Designing an antibody against a Micrococcales FeS cluster biogenesis protein

Our target is an FeS cluster biogenesis domain-containing protein from Micrococcales.

Target sequence: MLTLTENASTAVRDLTSRAGLPDSGGLRIAESEQQLGSFELALVPEAVPGDEVIDSSGATVFVSQQTSTLLSDLTLDADPSATGSPGFTLAPQQG

Starting antibody Fv, numbered sequentially along each chain: VH: EVKLVESGGGLVKPGGSLKLSCAASGFIFRIDVMSWVRQTADKRLEWVASIFRRDVTLYSGSVKGRFTISRDIARNILYLQMSSLRSEDTAMYYCARREGINGRDSYWGQGTLVTVSA VL: DVVVTQTPLSLPVSLGDQASISCRSSQSPLDSNGKLLVEWYLQKPGQSPKLLIYKNSNRASGVPDRFSGSGSGTDFTLKISRVEAEDLGVYYCFQTNRTSFTFGGGTKLEIK

Co-folded model of the target and the binder:
Amino acid sequence: MLTLTENASTAVRDLTSRAGLPDSGGLRIAESEQQLGSFELALVPEAVPGDEVIDSSGATVFVSQQTSTLLSDLTLDADPSATGSPGFTLAPQQG
Amino acid sequence: EVKLVESGGGLVKPGGSLKLSCAASGFIFRIDVMSWVRQTADKRLEWVASIFRRDVTLYSGSVKGRFTISRDIARNILYLQMSSLRSEDTAMYYCARREGINGRDSYWGQGTLVTVSA
Amino acid sequence: DVVVTQTPLSLPVSLGDQASISCRSSQSPLDSNGKLLVEWYLQKPGQSPKLLIYKNSNRASGVPDRFSGSGSGTDFTLKISRVEAEDLGVYYCFQTNRTSFTFGGGTKLEIK
């Protein structure tokens, strides 16, 4: 299962709050259909059926069912210095 | 820091074969996009091949059937096996990495020269 | 396949000028969010290409704000608001759409 750092959880909470999303909303990560090898990150008002739901410190991230296995051993991080457009990154989980 | 170092270029006769390598570090090799891009003497750039997550591969029409992209994830090495080489394949061959999560960064190595001449 | 046409081939400028480089694709390279999958690269003499702009309008890491990308449909533009000596070199546009990956022919930015 994808994990979030504290910086990533803070960034997701900030993004969803500024966007005015309902409590069911969050950041969705999916494989891009238009640019091979890329992921799409989008703020959505609710999960898509079949999404993996990750709750971390009040942050909600959705991972599309097809993408879930690719990210299951990774951690989502964010640049703590970002203020409007956080730079998300992926790193291996420790261990 | 991202590092990409190409090797294996050289002089080869038409119809010959050559295998290029790209040693990579500083990123998650298995989920980022790795590509070969070549530059001819007139400075034109041509995408050659890419390898994606789950080892999905894609080739330009000019090299399909003659070139094979592959990788060794454990060693962080990207390969390009070239066969049936033609004079038109003469170029500087770059290894390139695109970050998968945002697409925000693209890094290219310094290249390795392939010369196909009789 | 997508054909990409880039103009001009050569762009002589004075330092401090604004510069504009155009790229046209035979098909619109849209992602599912309506973003254009267009990149701009700069290759300085003796160096490999470096990414300036991704998804049409986003600056890559460390790229100065004097560089901007814009466009819609099949027409894309890179602008440099005040050309500096470090900006000289060859600029390439690049489109990525599922199975078609095409560079423009290049634009040499050079001193008058």

Nobody has measured binding here; every structure and outcome is a computed prediction.

We begin with light-chain D31T/L37T, and predicted binding is essentially unchanged. Threonine 31 removes a negative charge near target E40 and rests against target Q34, while the shorter residue 37 keeps only target Q35. Light-chain S32 and R98 each lose a hydrogen bond, so gains and losses may cancel. The starting antibody remains our working design.

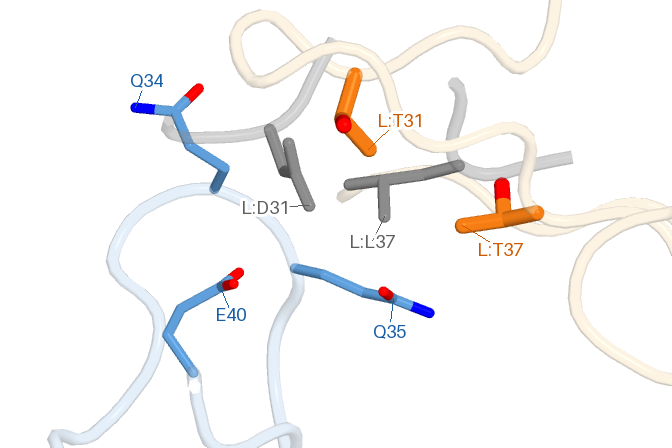
Light-chain D31T/L37T beside target Q34, Q35 and E40, with old side chains gray, new ones orange and target residues blue. Only one of the repeated predictions is pictured each time, with dashes for its possible hydrogen bonds; some don't hold up in repeat predictions, and the text doesn't count them.

Next comes heavy-chain R30V/V33S, and computed binding goes down. R30 had a salt bridge to target D73 and a hydrogen bond to the backbone of target L70, while V33 lay against target G37. Valine cannot replace those polar bonds, but the variant has no reliable placement, so we cannot inspect its contacts.

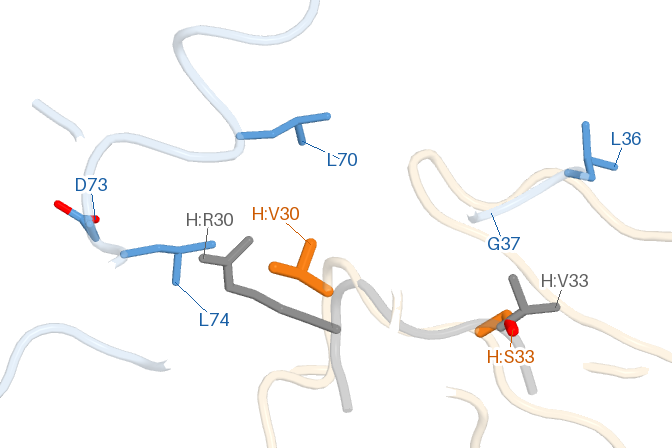
Heavy-chain R30V/V33S with target G37, L70 and D73.

Heavy-chain R30I with light-chain L30W gives weaker predicted binding. The arginine's polar group goes again, and a bulky ring replaces a leucine that only grazed target Q34. The resulting complex is uncertain, and either mutation could be responsible.

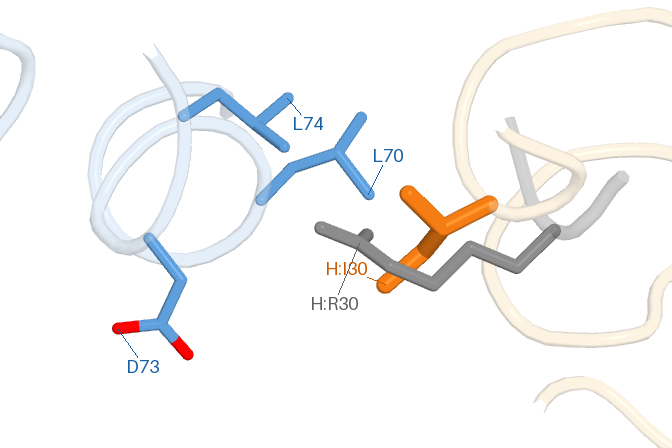
Heavy-chain R30I near target L70, D73 and L74.

Heavy-chain R30L with light-chain L37N is strongly disfavored by the calculation. Leucine cannot pair with target D73, and asparagine puts a polar group where L37 leaned on target Q34 and Q35. Disturbing both patches may explain the large drop, though no dependable structure confirms it.

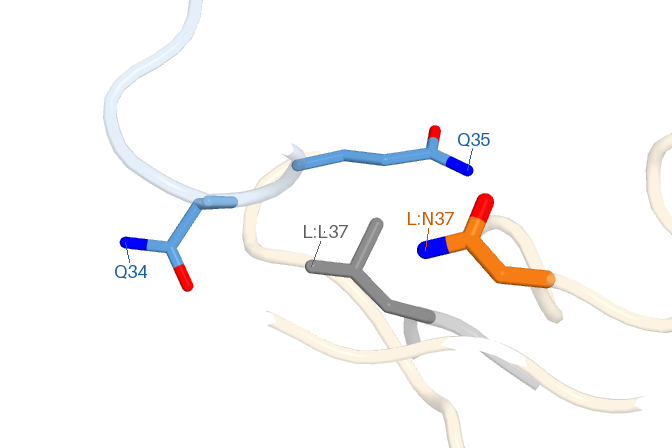
Light-chain L37N beside target Q34 and Q35.

Now take heavy-chain R54V with light-chain R98Y: predicted binding is much weaker. R54 formed a salt bridge with target E31, bonded to the backbone of target Q66 and touched target L70. R98 paired with target E33 and held the neighboring backbone. The new arrangement is unresolved, but removing two positive charges from an acidic stretch is a plausible cost.

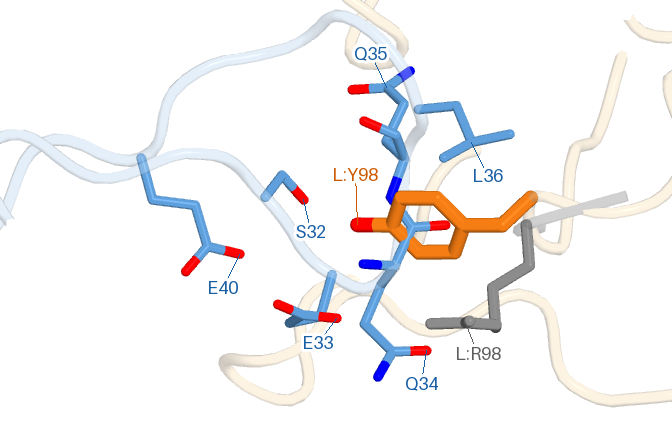
Light-chain R98Y, overlaid on the working design's pose, with target E33 and Q34.

With heavy-chain I101Y and light-chain L30N, computed binding falls sharply. I101 sat among target F39, L41, F88, T89 and L90, a largely hydrophobic patch of strands, whereas L30 hardly reached the target. I would suspect that tyrosine is too big for that patch, although the model cannot place this variant with confidence.

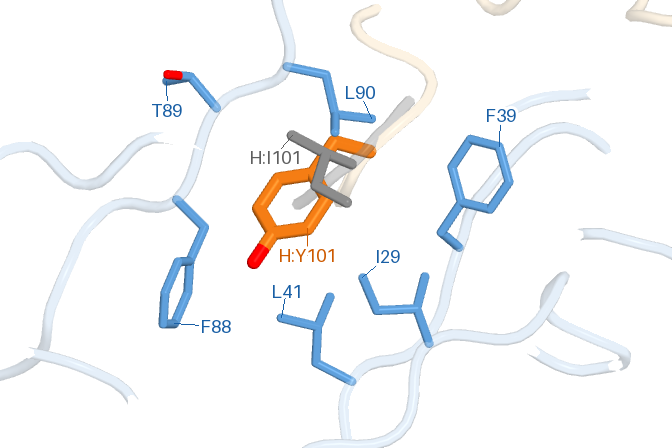
Heavy-chain I101Y among target F39, L41, F88 and L90.

Heavy-chain G100D/I101S greatly reduces predicted binding. G100 made a backbone hydrogen bond to target F39. Aspartate brings a charge beside the hydrophobic patch, and serine removes most of the side chain that covered it. Both seem poor matches, and no clear binding mode emerges.

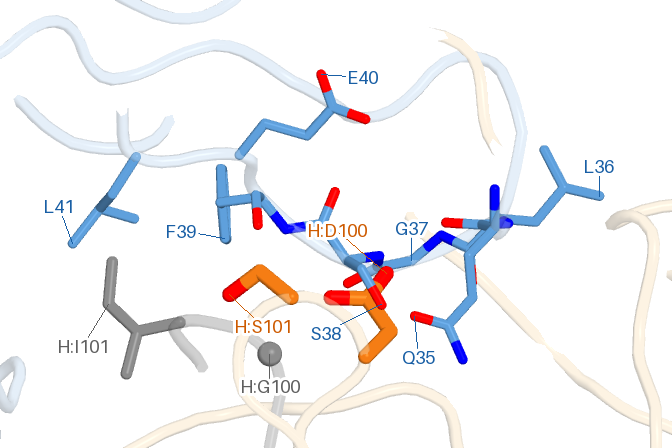
Heavy-chain G100D/I101S, overlaid on the working design's pose, with target S38, F39, E40 and L41.

For heavy-chain R30Q with light-chain D31T, predicted binding stays about level. Q30 makes no lasting contact, T31 meets target Q34, and light-chain S32 switches its hydrogen bond from target E40 to Q34. So the salt bridge to target D73 is dispensable, at least in this pairing, and position 30 may tolerate a polar residue better than a hydrophobic one. We keep neither mutation.

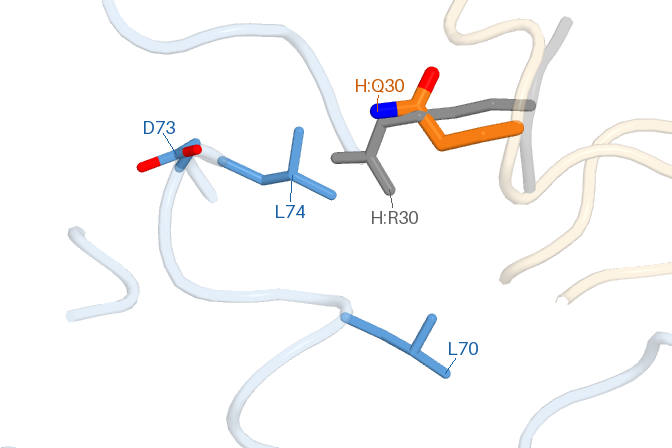
Heavy-chain R30Q near target L70, D73 and L74.

The calculation is about neutral on heavy-chain E99Q/N102Y. Residue 99 only brushes the target either way. Residue 102 trades a hydrogen bond to the backbone of target F88 for contact with target L41. Some packing appears elsewhere, but light-chain T96 loses its bond to target Q35. It looks like an even exchange, and the working design stands.

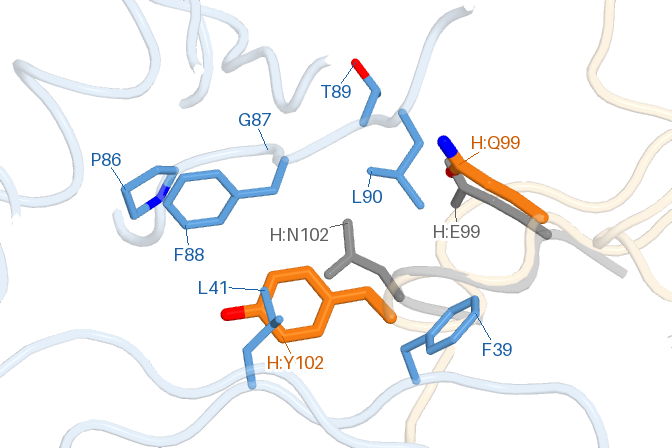
Heavy-chain E99Q/N102Y with target L41, F88, T89 and L90.

In the trial of heavy-chain R54L/G100T, predicted binding is reduced. Leucine gives up the charge that paired with target E31, and branched threonine may crowd the close backbone approach to target F39. Without a trustworthy pose, both remain inferences.

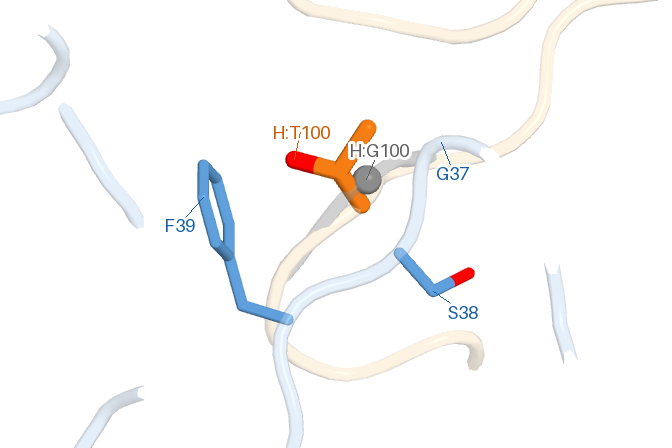
Heavy-chain G100T beside target G37, S38 and F39.

Heavy-chain R54E with light-chain L37S sends computed binding far down. Glutamate would face target E31 with a like charge, and serine offers little of leucine's surface to target Q34 and Q35. Repulsion is a reasonable guess, though the model settles on no firm complex.

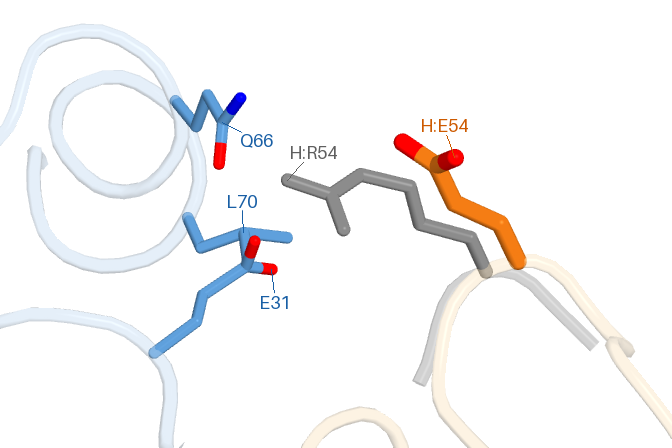
Heavy-chain R54E with target E31, Q66 and L70.

Now take heavy-chain V33T with light-chain D31Q: predicted binding is stronger. Q31 removes the negative charge near target E40 and lies against target Q34. T33 touches target G37 more lightly than valine did, and heavy-chain L58 gains target L36, while heavy-chain R53 loses target L70. Charge relief may help, but D31T offered it too without a net gain, so the contacts do not fully explain this result. Both mutations enter the working design.

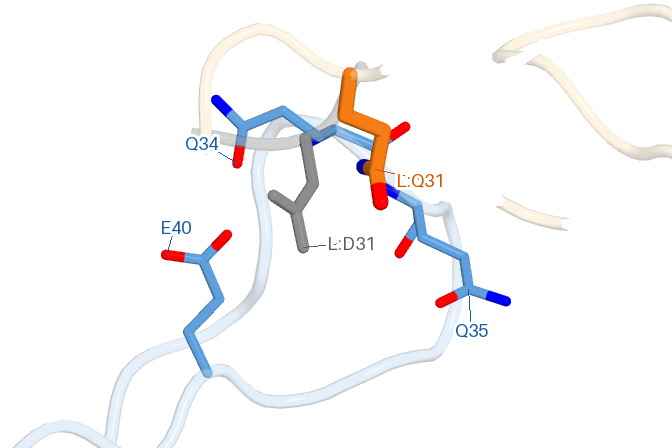
Light-chain D31Q beside target Q34, Q35 and E40.

On that background, heavy-chain R30F/I31T is heavily disfavored by the calculation. Phenylalanine cannot make the arginine's polar bonds, and threonine shrinks a hydrophobic side chain that covered target F39 and L70. Either loss could matter; the variant's own contacts are too uncertain to read.

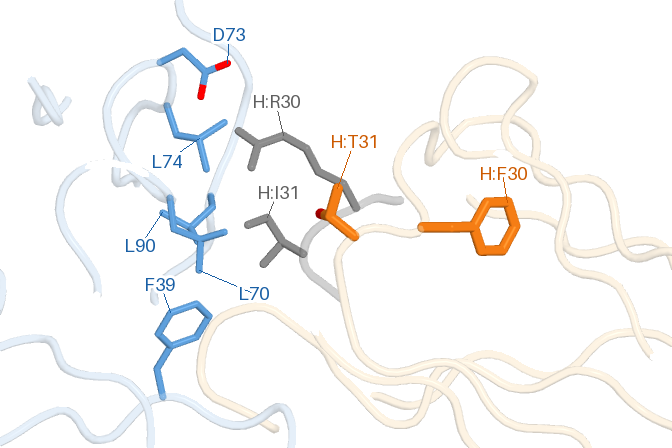
Heavy-chain R30F/I31T, overlaid on the working design's pose, with target F39, L70 and D73.

With heavy-chain V56K/G100A, computed binding goes up. A100 keeps the backbone hydrogen bond to target F39 and adds packing against that residue. K56 just reaches target L36, where valine had no stable contact. A methyl group may fit where threonine and aspartate would not, though we cannot separate its effect from the lysine's. We carry both forward.

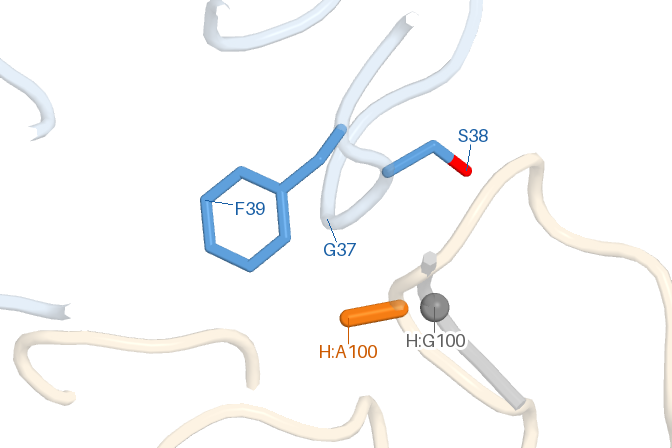
Heavy-chain G100A beside target G37, S38 and F39.

Heavy-chain F52Q/R54L makes predicted binding weaker. Q52 retains the contacts with target L36 and G37, and even adds a hydrogen bond to the L36 backbone. L54 still touches target L70 but loses the bonds to target E31 and Q66. That loss seems the likelier cause, since every trial replacing R54 has fared worse, although always alongside another mutation.

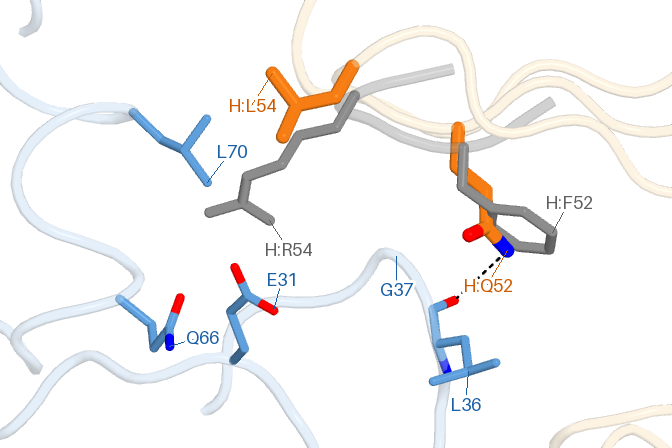
Heavy-chain F52Q/R54L with target E31, L36, G37, Q66 and L70.

For heavy-chain R53M with light-chain S100P, predicted binding is improved. Methionine gives up a salt bridge to target E31 and hydrogen bonds to the backbone of target G37 and S38. It keeps the packing against target E31, G37 and F39, and adds L70. A flexible hydrophobic residue may suit this spot, with heavy-chain R54 still answering the acid. Light-chain residue 100 has no persistent contact before or after, but proline could help by shaping its loop. Both mutations stay.

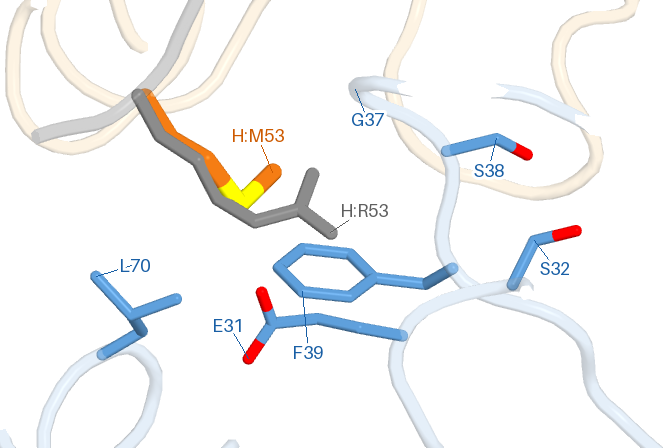
Heavy-chain R53M among target E31, G37, F39 and L70.

That gives us the best design overall, carrying heavy-chain V33T/R53M/V56K/G100A and light-chain D31Q/S100P. Its predicted binding is far stronger than at the start, and its interface is modelled with confidence.

Final design: VH: EVKLVESGGGLVKPGGSLKLSCAASGFIFRIDTMSWVRQTADKRLEWVASIFMRDKTLYSGSVKGRFTISRDIARNILYLQMSSLRSEDTAMYYCARREAINGRDSYWGQGTLVTVSA VL: DVVVTQTPLSLPVSLGDQASISCRSSQSPLQSNGKLLVEWYLQKPGQSPKLLIYKNSNRASGVPDRFSGSGSGTDFTLKISRVEAEDLGVYYCFQTNRTPFTFGGGTKLEIK

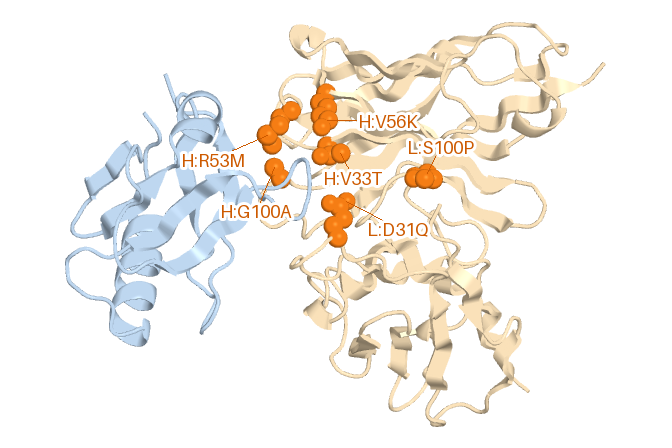
The whole final complex, with the target pale blue, the antibody pale orange and side chains that differ from the start as orange spheres.

So what does this target want? The predictions favor hydrophobic cover for its strands, supplied by the heavy chain: I101 on target L41, F88 and L90, I28 on target L74 and L90, and I31, M53 and A100 around target F39. They favor a small residue at heavy-chain 100 that preserves the backbone hydrogen bond, and arginine at heavy-chain 54 to meet target E31 and Q66. Heavy-chain R30 pairs with target D73, though glutamine appears tolerable there. Along the target's loop, heavy-chain F52 and K56 cover L36, and light-chain L37 meets Q35. Neutral glutamine at light-chain 31 belongs to a favored pair, although its contact does not persist in the final model.

As for what to avoid, remember that all these mutations came in pairs. With that caution, the predictions argue against hydrophobic residues at heavy-chain 30, losing or reversing the charge at heavy-chain 54, branched or acidic residues at heavy-chain 100, and either a bulky aromatic or a small polar residue in place of heavy-chain I101.